The target is the ribonuclease E inhibitor RraB, from Gammaproteobacteria: MSGLNQETGPMNQDFPNDETGELLRLMREQGDDLSAARDIDFFLIFDLQDQAKAFAAQASLGPEFRVEVSRYEKTDKWQACLTVHMAPVYAELVMLEKQVGRLGRGFGGESDGWGCAAAE

The starting design is a 64-residue minibinder: PWKLPLLFMRKKEGLIVILEESEDGKKWRIRIIINGREIIIEGDSPVPYKSVSELQNFVDSLDL

Predicted starting complex, target first:
């Protein structure tokens, strides 16, 4: 697998061995431009609709955030989807996940990962 | 080879999900990576999911 082990550069940056790092590694391997901004969805799960709605109202005060609440179909829980337009930079993804998670815990929820479409 | 239109992860389950589309748009596959396993689900159609939420809903319907 020659050419896959480049040691430097943003497109070939080593990622930690957590879920975020593995996902970024997979995106890079498939040719995604990790420097390109795109909508990134951060997910939070709440037991009660009113908790999710209260979180969404507070988070939406940030002008860079778009927040939607929906029923989480697998369980009797509620999902908040907080969307940010950003490049998927590992440190920023982790920082935002932590910041959003801290806000969510104030309303009784917890963070549950992130997702996005490919750039373009 | 494959385009990568949608993806997501969930830390609580250790779950990574990747939707891939063939270059001609006539085939798709979903790679589900969980607990050291990879599960592949394939279709012979244009990609049926347009958002991360739709992909989540499909994966949540599966008995993993």
């Amino acid at each position: 697998m020659s050419g896959l082990n480049q040691e430097t550069g943003p497109m070939n940056q080593d990622f930690p061995n957590d879920e975020t790092g593995e996902l970024l590694r997979l995106m890079r391997e498939q040719g995604d431009d990790l420097s390109a901004a795109r909508d990134i969805d951060f997910f939070l799960i709440f037991d009660l609709q009113d908790q999710a709605k209260a979180f969404a109202a507070q988070a939406s005060l940030g002008p860079e955030f778009r927040v939607e609440v929906s029923r989480y179909e697998k369980t009797d829980k509620w999902q908040a989807c907080l969307t940010v337009h950003m490049a998927p930079v590992y440190a920023e993804l982790v920082m935002l996940e932590k910041q959003v998670g801290r806000l969510g815990r104030g309303f009784g929820g917890e963070s549950d990962g992130w997702g996005c479409a490919a750039a373009e | 080879p494959w385009k990568l239109p949608l993806l997501f992860m969930r830390k609580k389950e250790g779950l990574i999900v990747i939707l891939e589309e063939s270059e001609d748009g006539k085939k798709w596959r979903i790679r589900i990576i969980i607990n050291g396993r990879e599960i592949i689900i394939e279709g012979d159609s244009p990609v049926p999911y347009k958002s991360v939420s739709e992909l989540q809903n499909f994966v949540d319907s599966l008995d993993l």

The site combines a target strand, Asp112 to Ala117, with a helix carrying Glu19, Leu23, Leu26 and Met27 on one side and a sheet surface around Phe43, Tyr72 and Gln79 on the other. The binder pairs its first strand with the target's, backbone to backbone, while its second strand meets the target helix and its own helix lies on the sheet. Every structure and binding effect here is computed, not measured. The starting design serves as the current lead until a mutant beats it.

Is binding lost with I18W?

Result: No, it is predicted to be preserved, and the lead stays. On the binder's second strand, Ile18 rests against the target's Leu23 and Leu26. Tryptophan keeps only Leu26, so the larger ring appears to find no extra hydrophobic surface to cover.

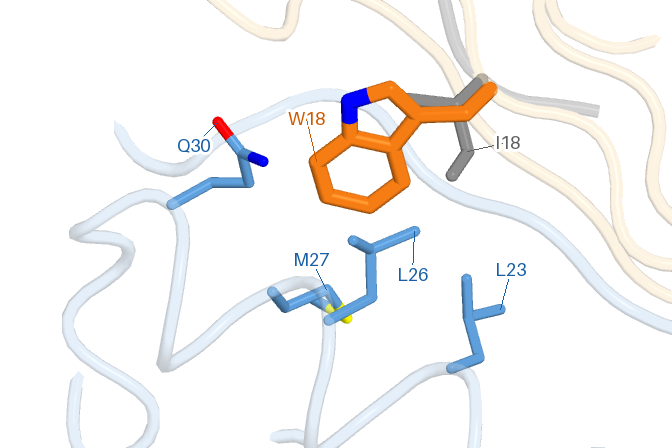
I18W beside the target's Leu23, Leu26, Met27 and Gln30, with the old side chain gray, the new one orange and target residues blue. Each close-up shows one of several predicted models, with close polar atoms joined by dashes; some don't hold up in repeat predictions, and the text doesn't count them.

Should we expect G14K to leave binding intact, or change it?

Result: Leave it intact, the prediction says. Gly14, on the second strand, only grazes the target's Glu19. Lysine lies against that glutamate without forming a salt bridge, and the change is not kept.

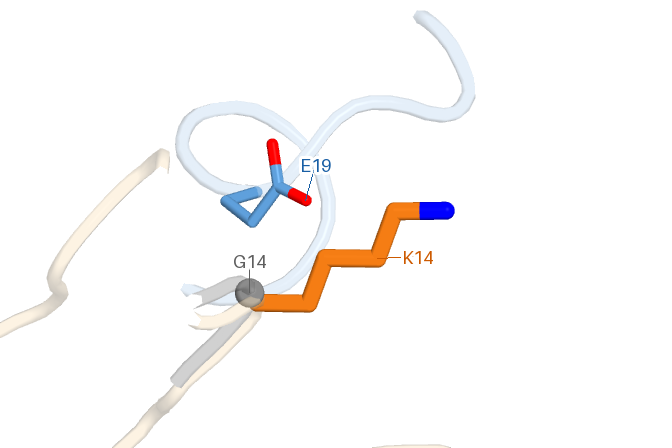
G14K with the target's Glu19.

Where does the mutant with G14D and I16P land relative to the current lead?

Result: Far below it in predicted binding. Asp14 brings negative charge close to the target's Glu22, and Pro16 keeps Ile16's contact with Glu22 but loses Glu19. The binder shifts, and its Leu4 leaves the target's Met27 and Gln30. Charge repulsion could be responsible, as could proline, which lacks the backbone NH that strands use to pair.

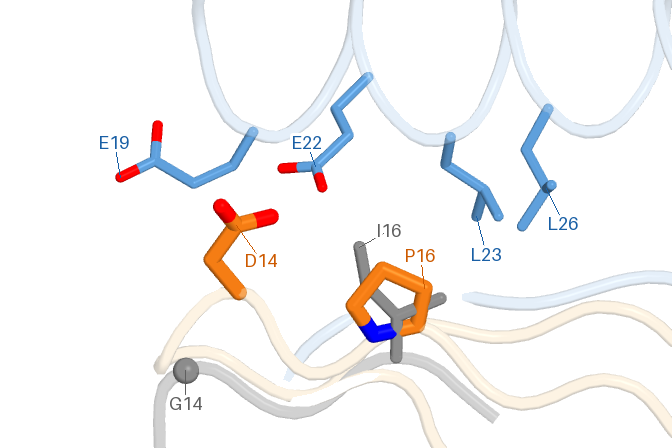
I16P and G14D near the target's Glu19, Glu22, Leu23 and Leu26.

Do R10Q and Q56F together weaken binding?

Result: No, modelled binding looks unaffected. On the first strand, Gln10 replaces arginine's salt bridge to the target's Asp112 with a hydrogen bond and lets go of Tyr72. On the binder's helix, Phe56 gives up a hydrogen bond to the target's Gln79 but adds Tyr72 to its packing with Phe43. Gains and losses may cancel, and neither change is kept.

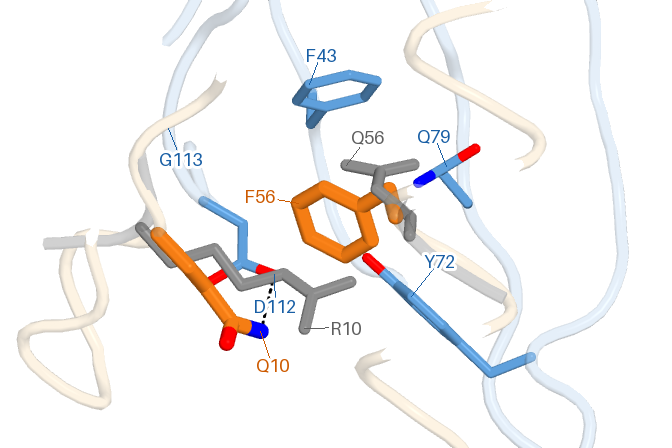
Q56F and R10Q among the target's Phe43, Tyr72, Gln79 and Asp112.

Is binding lost with W28H and N57K?

Result: No, it is predicted to improve, and this mutant becomes the current lead. Position 28, on the third strand, has no stable target contact with either residue. On the helix, Asn57 only brushes the target's Glu73, whereas the longer lysine hydrogen-bonds to the backbone of Arg71 and lies against Tyr72. That reach is a plausible explanation, though a contribution from His28 cannot be excluded.

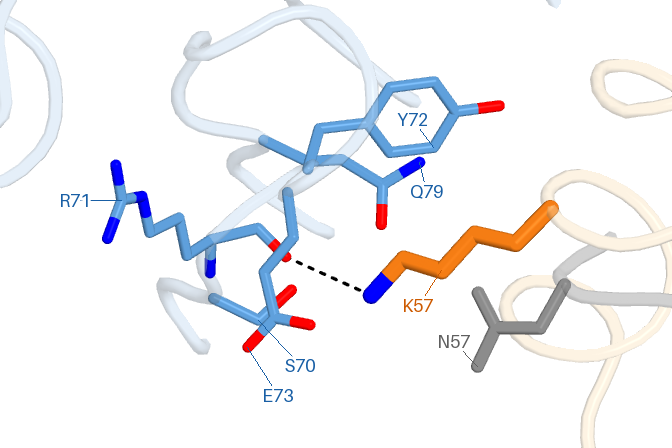
N57K beside the target's Ser70, Arg71, Tyr72 and Glu73.

Should we expect I33V to leave binding intact, or change it?

Result: Leave it intact, by the computation. Ile33, on the third strand, just skims the target's Glu22 and Leu26, and the shorter valine makes no lasting contact. There was apparently little to lose, and the lead stays.

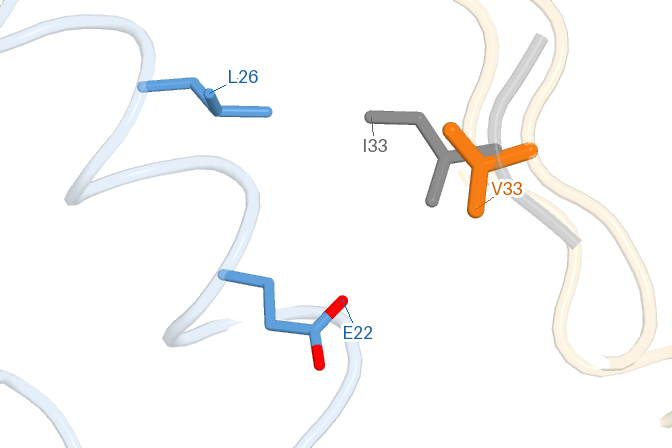
I33V near the target's Glu22 and Leu26.

Where does the mutant with L6Y and K11R land relative to the current lead?

Result: On par in predicted binding, so it is set aside. Leu6, on the first strand, touches the target's Ala117, while tyrosine also covers Gly115 and Cys116 and hydrogen-bonds to Asp41. In the following loop, Arg11 forms salt bridges with the target's Glu19 and Glu97, where lysine made only slight contact. The binder's Arg10 loses its salt bridge to Asp112, however, which may offset these gains.

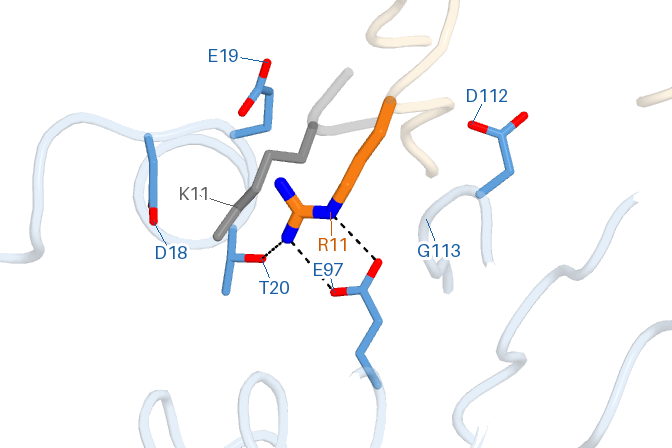
K11R among the target's Asp18, Glu19, Glu97 and Asp112.

Do G14N and K57D together weaken binding?

Result: Yes, they are predicted to, and both are dropped. Asn14 grazes the target's Glu19 much as glycine does. Asp57, short and negative, loses lysine's hold on the target's Arg71 backbone and Tyr72. That makes position 57 the likelier cause, although this mutant does not isolate it.

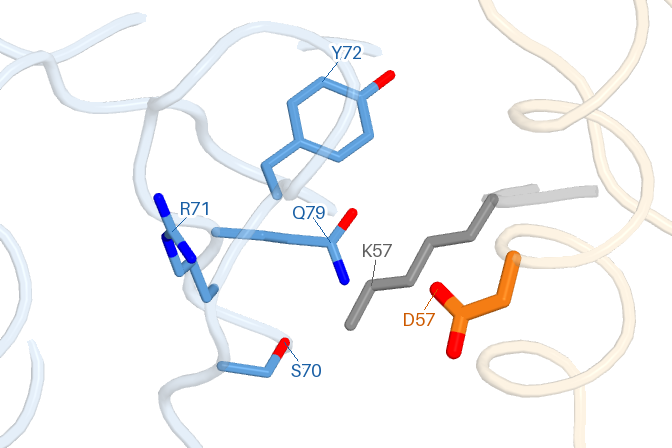
K57D near the target's Ser70, Arg71, Tyr72 and Gln79.

Is binding lost with L7H and R10K?

Result: No, the prediction has it preserved, though the contacts are rearranged. Leu7 sits against the target's Leu23 and Met27 and pairs with the Cys116 backbone, but the more polar histidine touches only Ala117. Lys10 leaves the target's Asp112, forms salt bridges with Glu19 and Glu97, and takes up backbone pairing with Trp114. The first strand seems to have slid into another register, with no net advantage, so the lead stays.

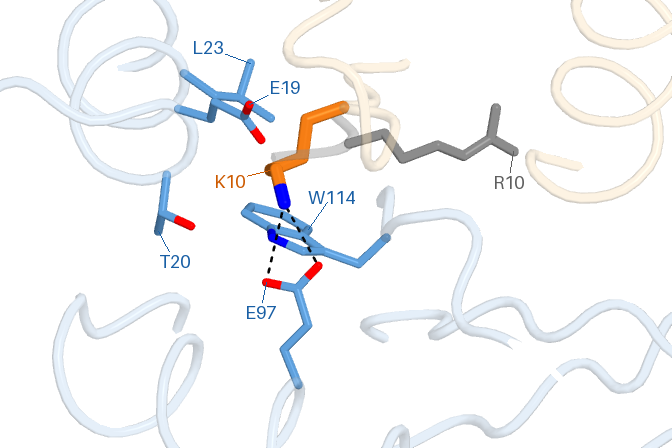
R10K with the target's Glu19, Thr20, Leu23, Glu97 and Trp114, the old binder laid onto the new pose.

Should we expect I33Y and S53T to leave binding intact, or change it?

Result: Leave it intact, as modelled. Even the bulky Tyr33 hardly reaches the target's Leu26. On the helix, Thr53 exchanges serine's hydrogen bond to the target's Gln79 for packing against Cys81. The trade looks even, and neither change is kept.

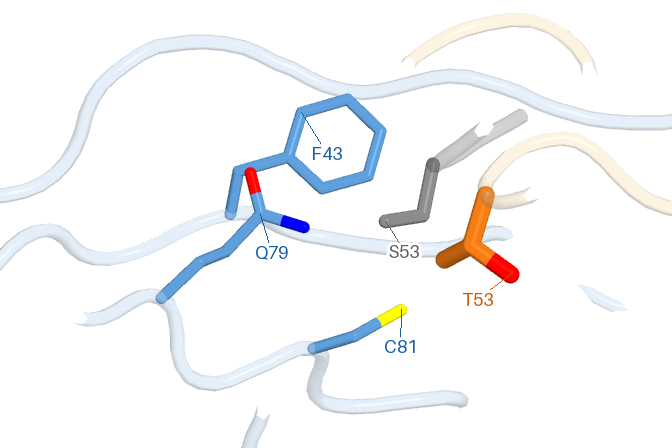
S53T beside the target's Phe43, Gln79 and Cys81.

Where does the mutant with F8A and V52T land relative to the current lead?

Result: Below it in predicted binding. Phe8, on the first strand, lightly touches the target's Leu23, Trp114 and Gly115, and alanine's contacts are also faint. On the helix, Thr52 keeps valine's packing with the target's Phe43, Gly115 and Cys116 and adds a hydrogen bond to Asp41. The contacts do not explain the decline. Removing a ring may leave a gap, or a hydroxyl may suit this largely nonpolar spot poorly.

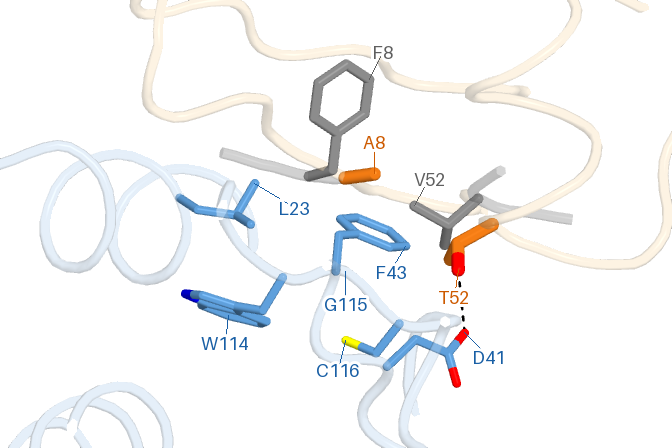
V52T and F8A among the target's Leu23, Asp41, Phe43, Trp114, Gly115 and Cys116.

Does S61D weaken binding?

Result: No, computed binding looks unaffected. Ser61, at the end of the binder's helix, only brushes the target's Lys74, and aspartate forms a salt bridge with it. Such pairs often gain little when water competes for both charges, which may be the case here. The lead stays.

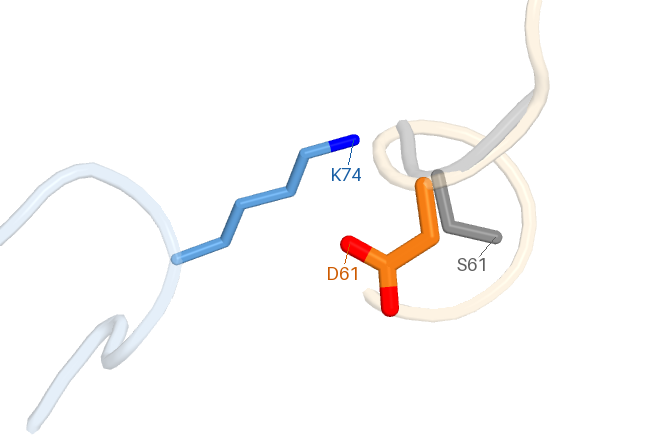
S61D with the target's Lys74.

Is binding lost with F8R?

Result: Yes, predicted binding declines sharply. Where phenylalanine makes only light contacts, arginine lies against the target's Phe43 and forms a salt bridge and a hydrogen bond with Asp112. Those additions cannot account for the fall. Both mutants that remove Phe8 fare worse, so its ring may support the packing beside the paired strands.

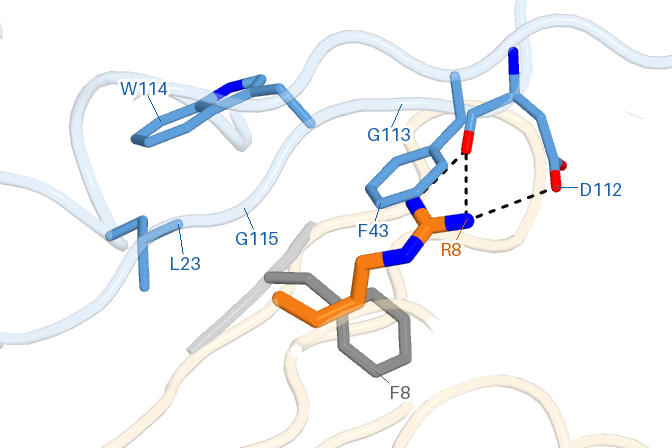
F8R among the target's Leu23, Phe43, Asp112, Trp114 and Gly115.

Should we expect V52L to leave binding intact, or change it?

Result: Change it for the worse, the prediction says. Leucine keeps valine's contacts with the target's Phe43, Gly115 and Cys116 and extends to Asp41. It may crowd a snug spot or press nonpolar atoms against that charge. Together with the threonine mutant, this suggests a preference for a compact, nonpolar side chain.

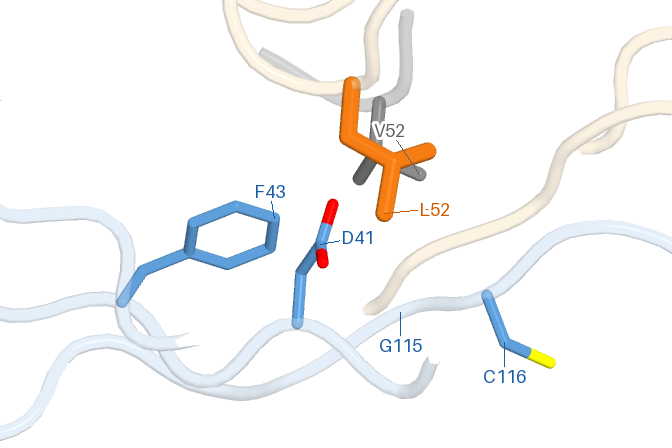
V52L against the target's Asp41, Phe43, Gly115 and Cys116.

Where does the L6F mutant land relative to the current lead?

Result: On par in predicted binding. Phenylalanine rests on the target's Ala117 just as leucine does. As the tyrosine mutant also suggests, position 6 seems to have room for a ring without needing one, and leucine stays.

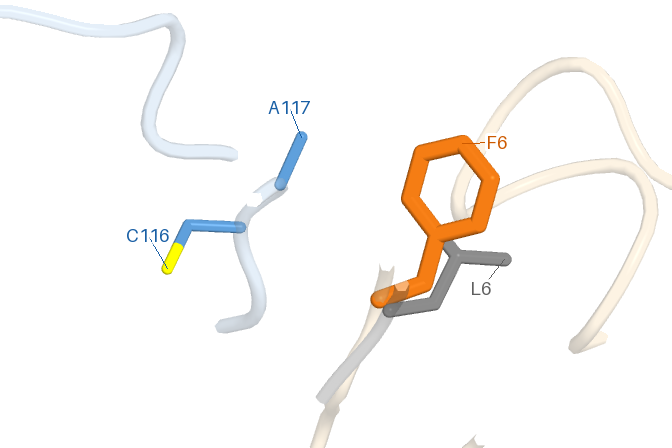
L6F beside the target's Cys116 and Ala117.

Does K12S weaken binding?

Result: No, it is predicted to strengthen it, and this mutant becomes the current lead. In the loop after the first strand, Lys12 forms a salt bridge with the target's Glu110. Serine gives that up and hydrogen-bonds to Asp112, with its backbone also taking part, while the binder's Arg10 loses its salt bridge there. A small polar residue may let the loop settle closer to the target strand.

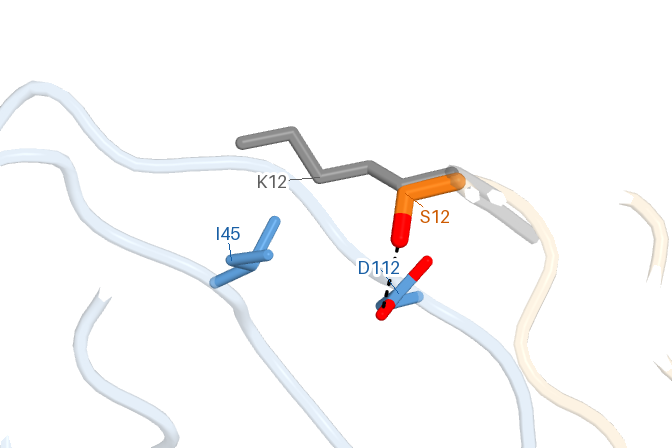
K12S near the target's Ile45 and Asp112, the old binder laid onto the new pose.

Is binding lost with P5V?

Result: No, predicted binding improves, and the change is kept. Both residues make a backbone hydrogen bond with the target's Ala118, so the direct contact does not explain the gain. Valine suits a strand better than proline and may steady this end of the pairing. Next door, the binder's Leu4 trades the target's Leu26 for Met27 and Ala118.

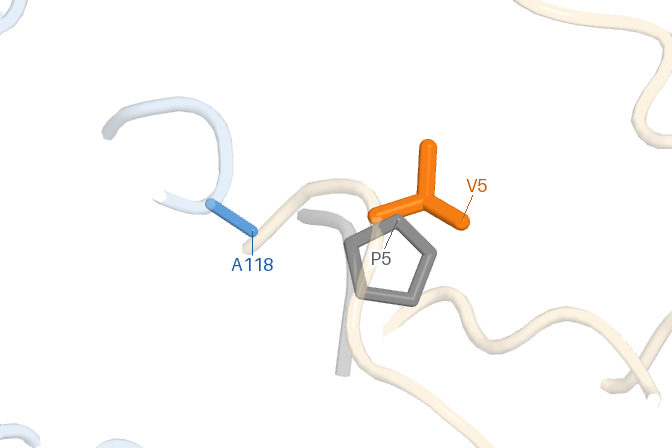
P5V with the target's Ala118.

The best design overall carries P5V, K12S, W28H and N57K: PWKLVLLFMRKSEGLIVILEESEDGKKHRIRIIINGREIIIEGDSPVPYKSVSELQKFVDSLDL

Its predicted binding is far better than the starting design's, and its interface is modelled with confidence.

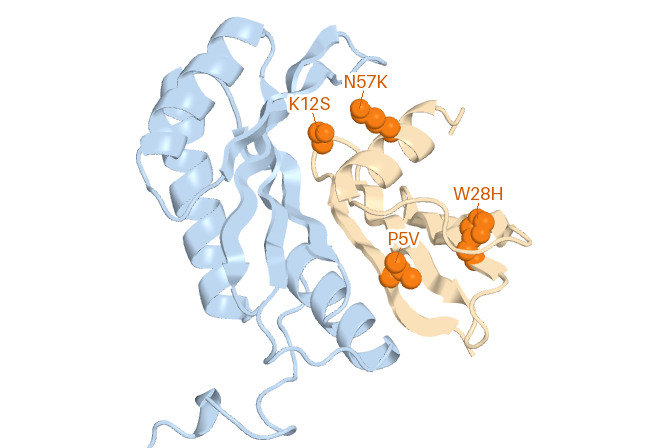
The final complex, with the target pale blue, the binder pale orange and side chains that differ from the start as orange spheres.

What does this target want? The predictions favor a binder that extends its sheet, with binder positions 5, 7, 9 and 11 pairing with the backbones of the target's Ala118, Cys116, Trp114 and Asp112. They favor strand-friendly valine at 5 and a small hydrogen-bonding residue at 12. Hydrophobic Leu4, Leu7, Met9, Ile16 and Ile18 cover the target's helix, though positions 7 and 18 tolerate some variation. Facing the target's Phe43, the preference is for the ring of Phe8 and the compact Val52, with Gln56 alongside. Lysine at 57 is favored over aspartate, tentatively, since it is never tested alone and has no firm contact in the final model.

The predictions argue against a charge at 8, extra bulk at 52, alanine at 8 combined with threonine at 52, and aspartate at 14 combined with proline at 16. Larger rings at 6, 18 and 33 bring no predicted gain, and neither do added salt bridges in these mutants.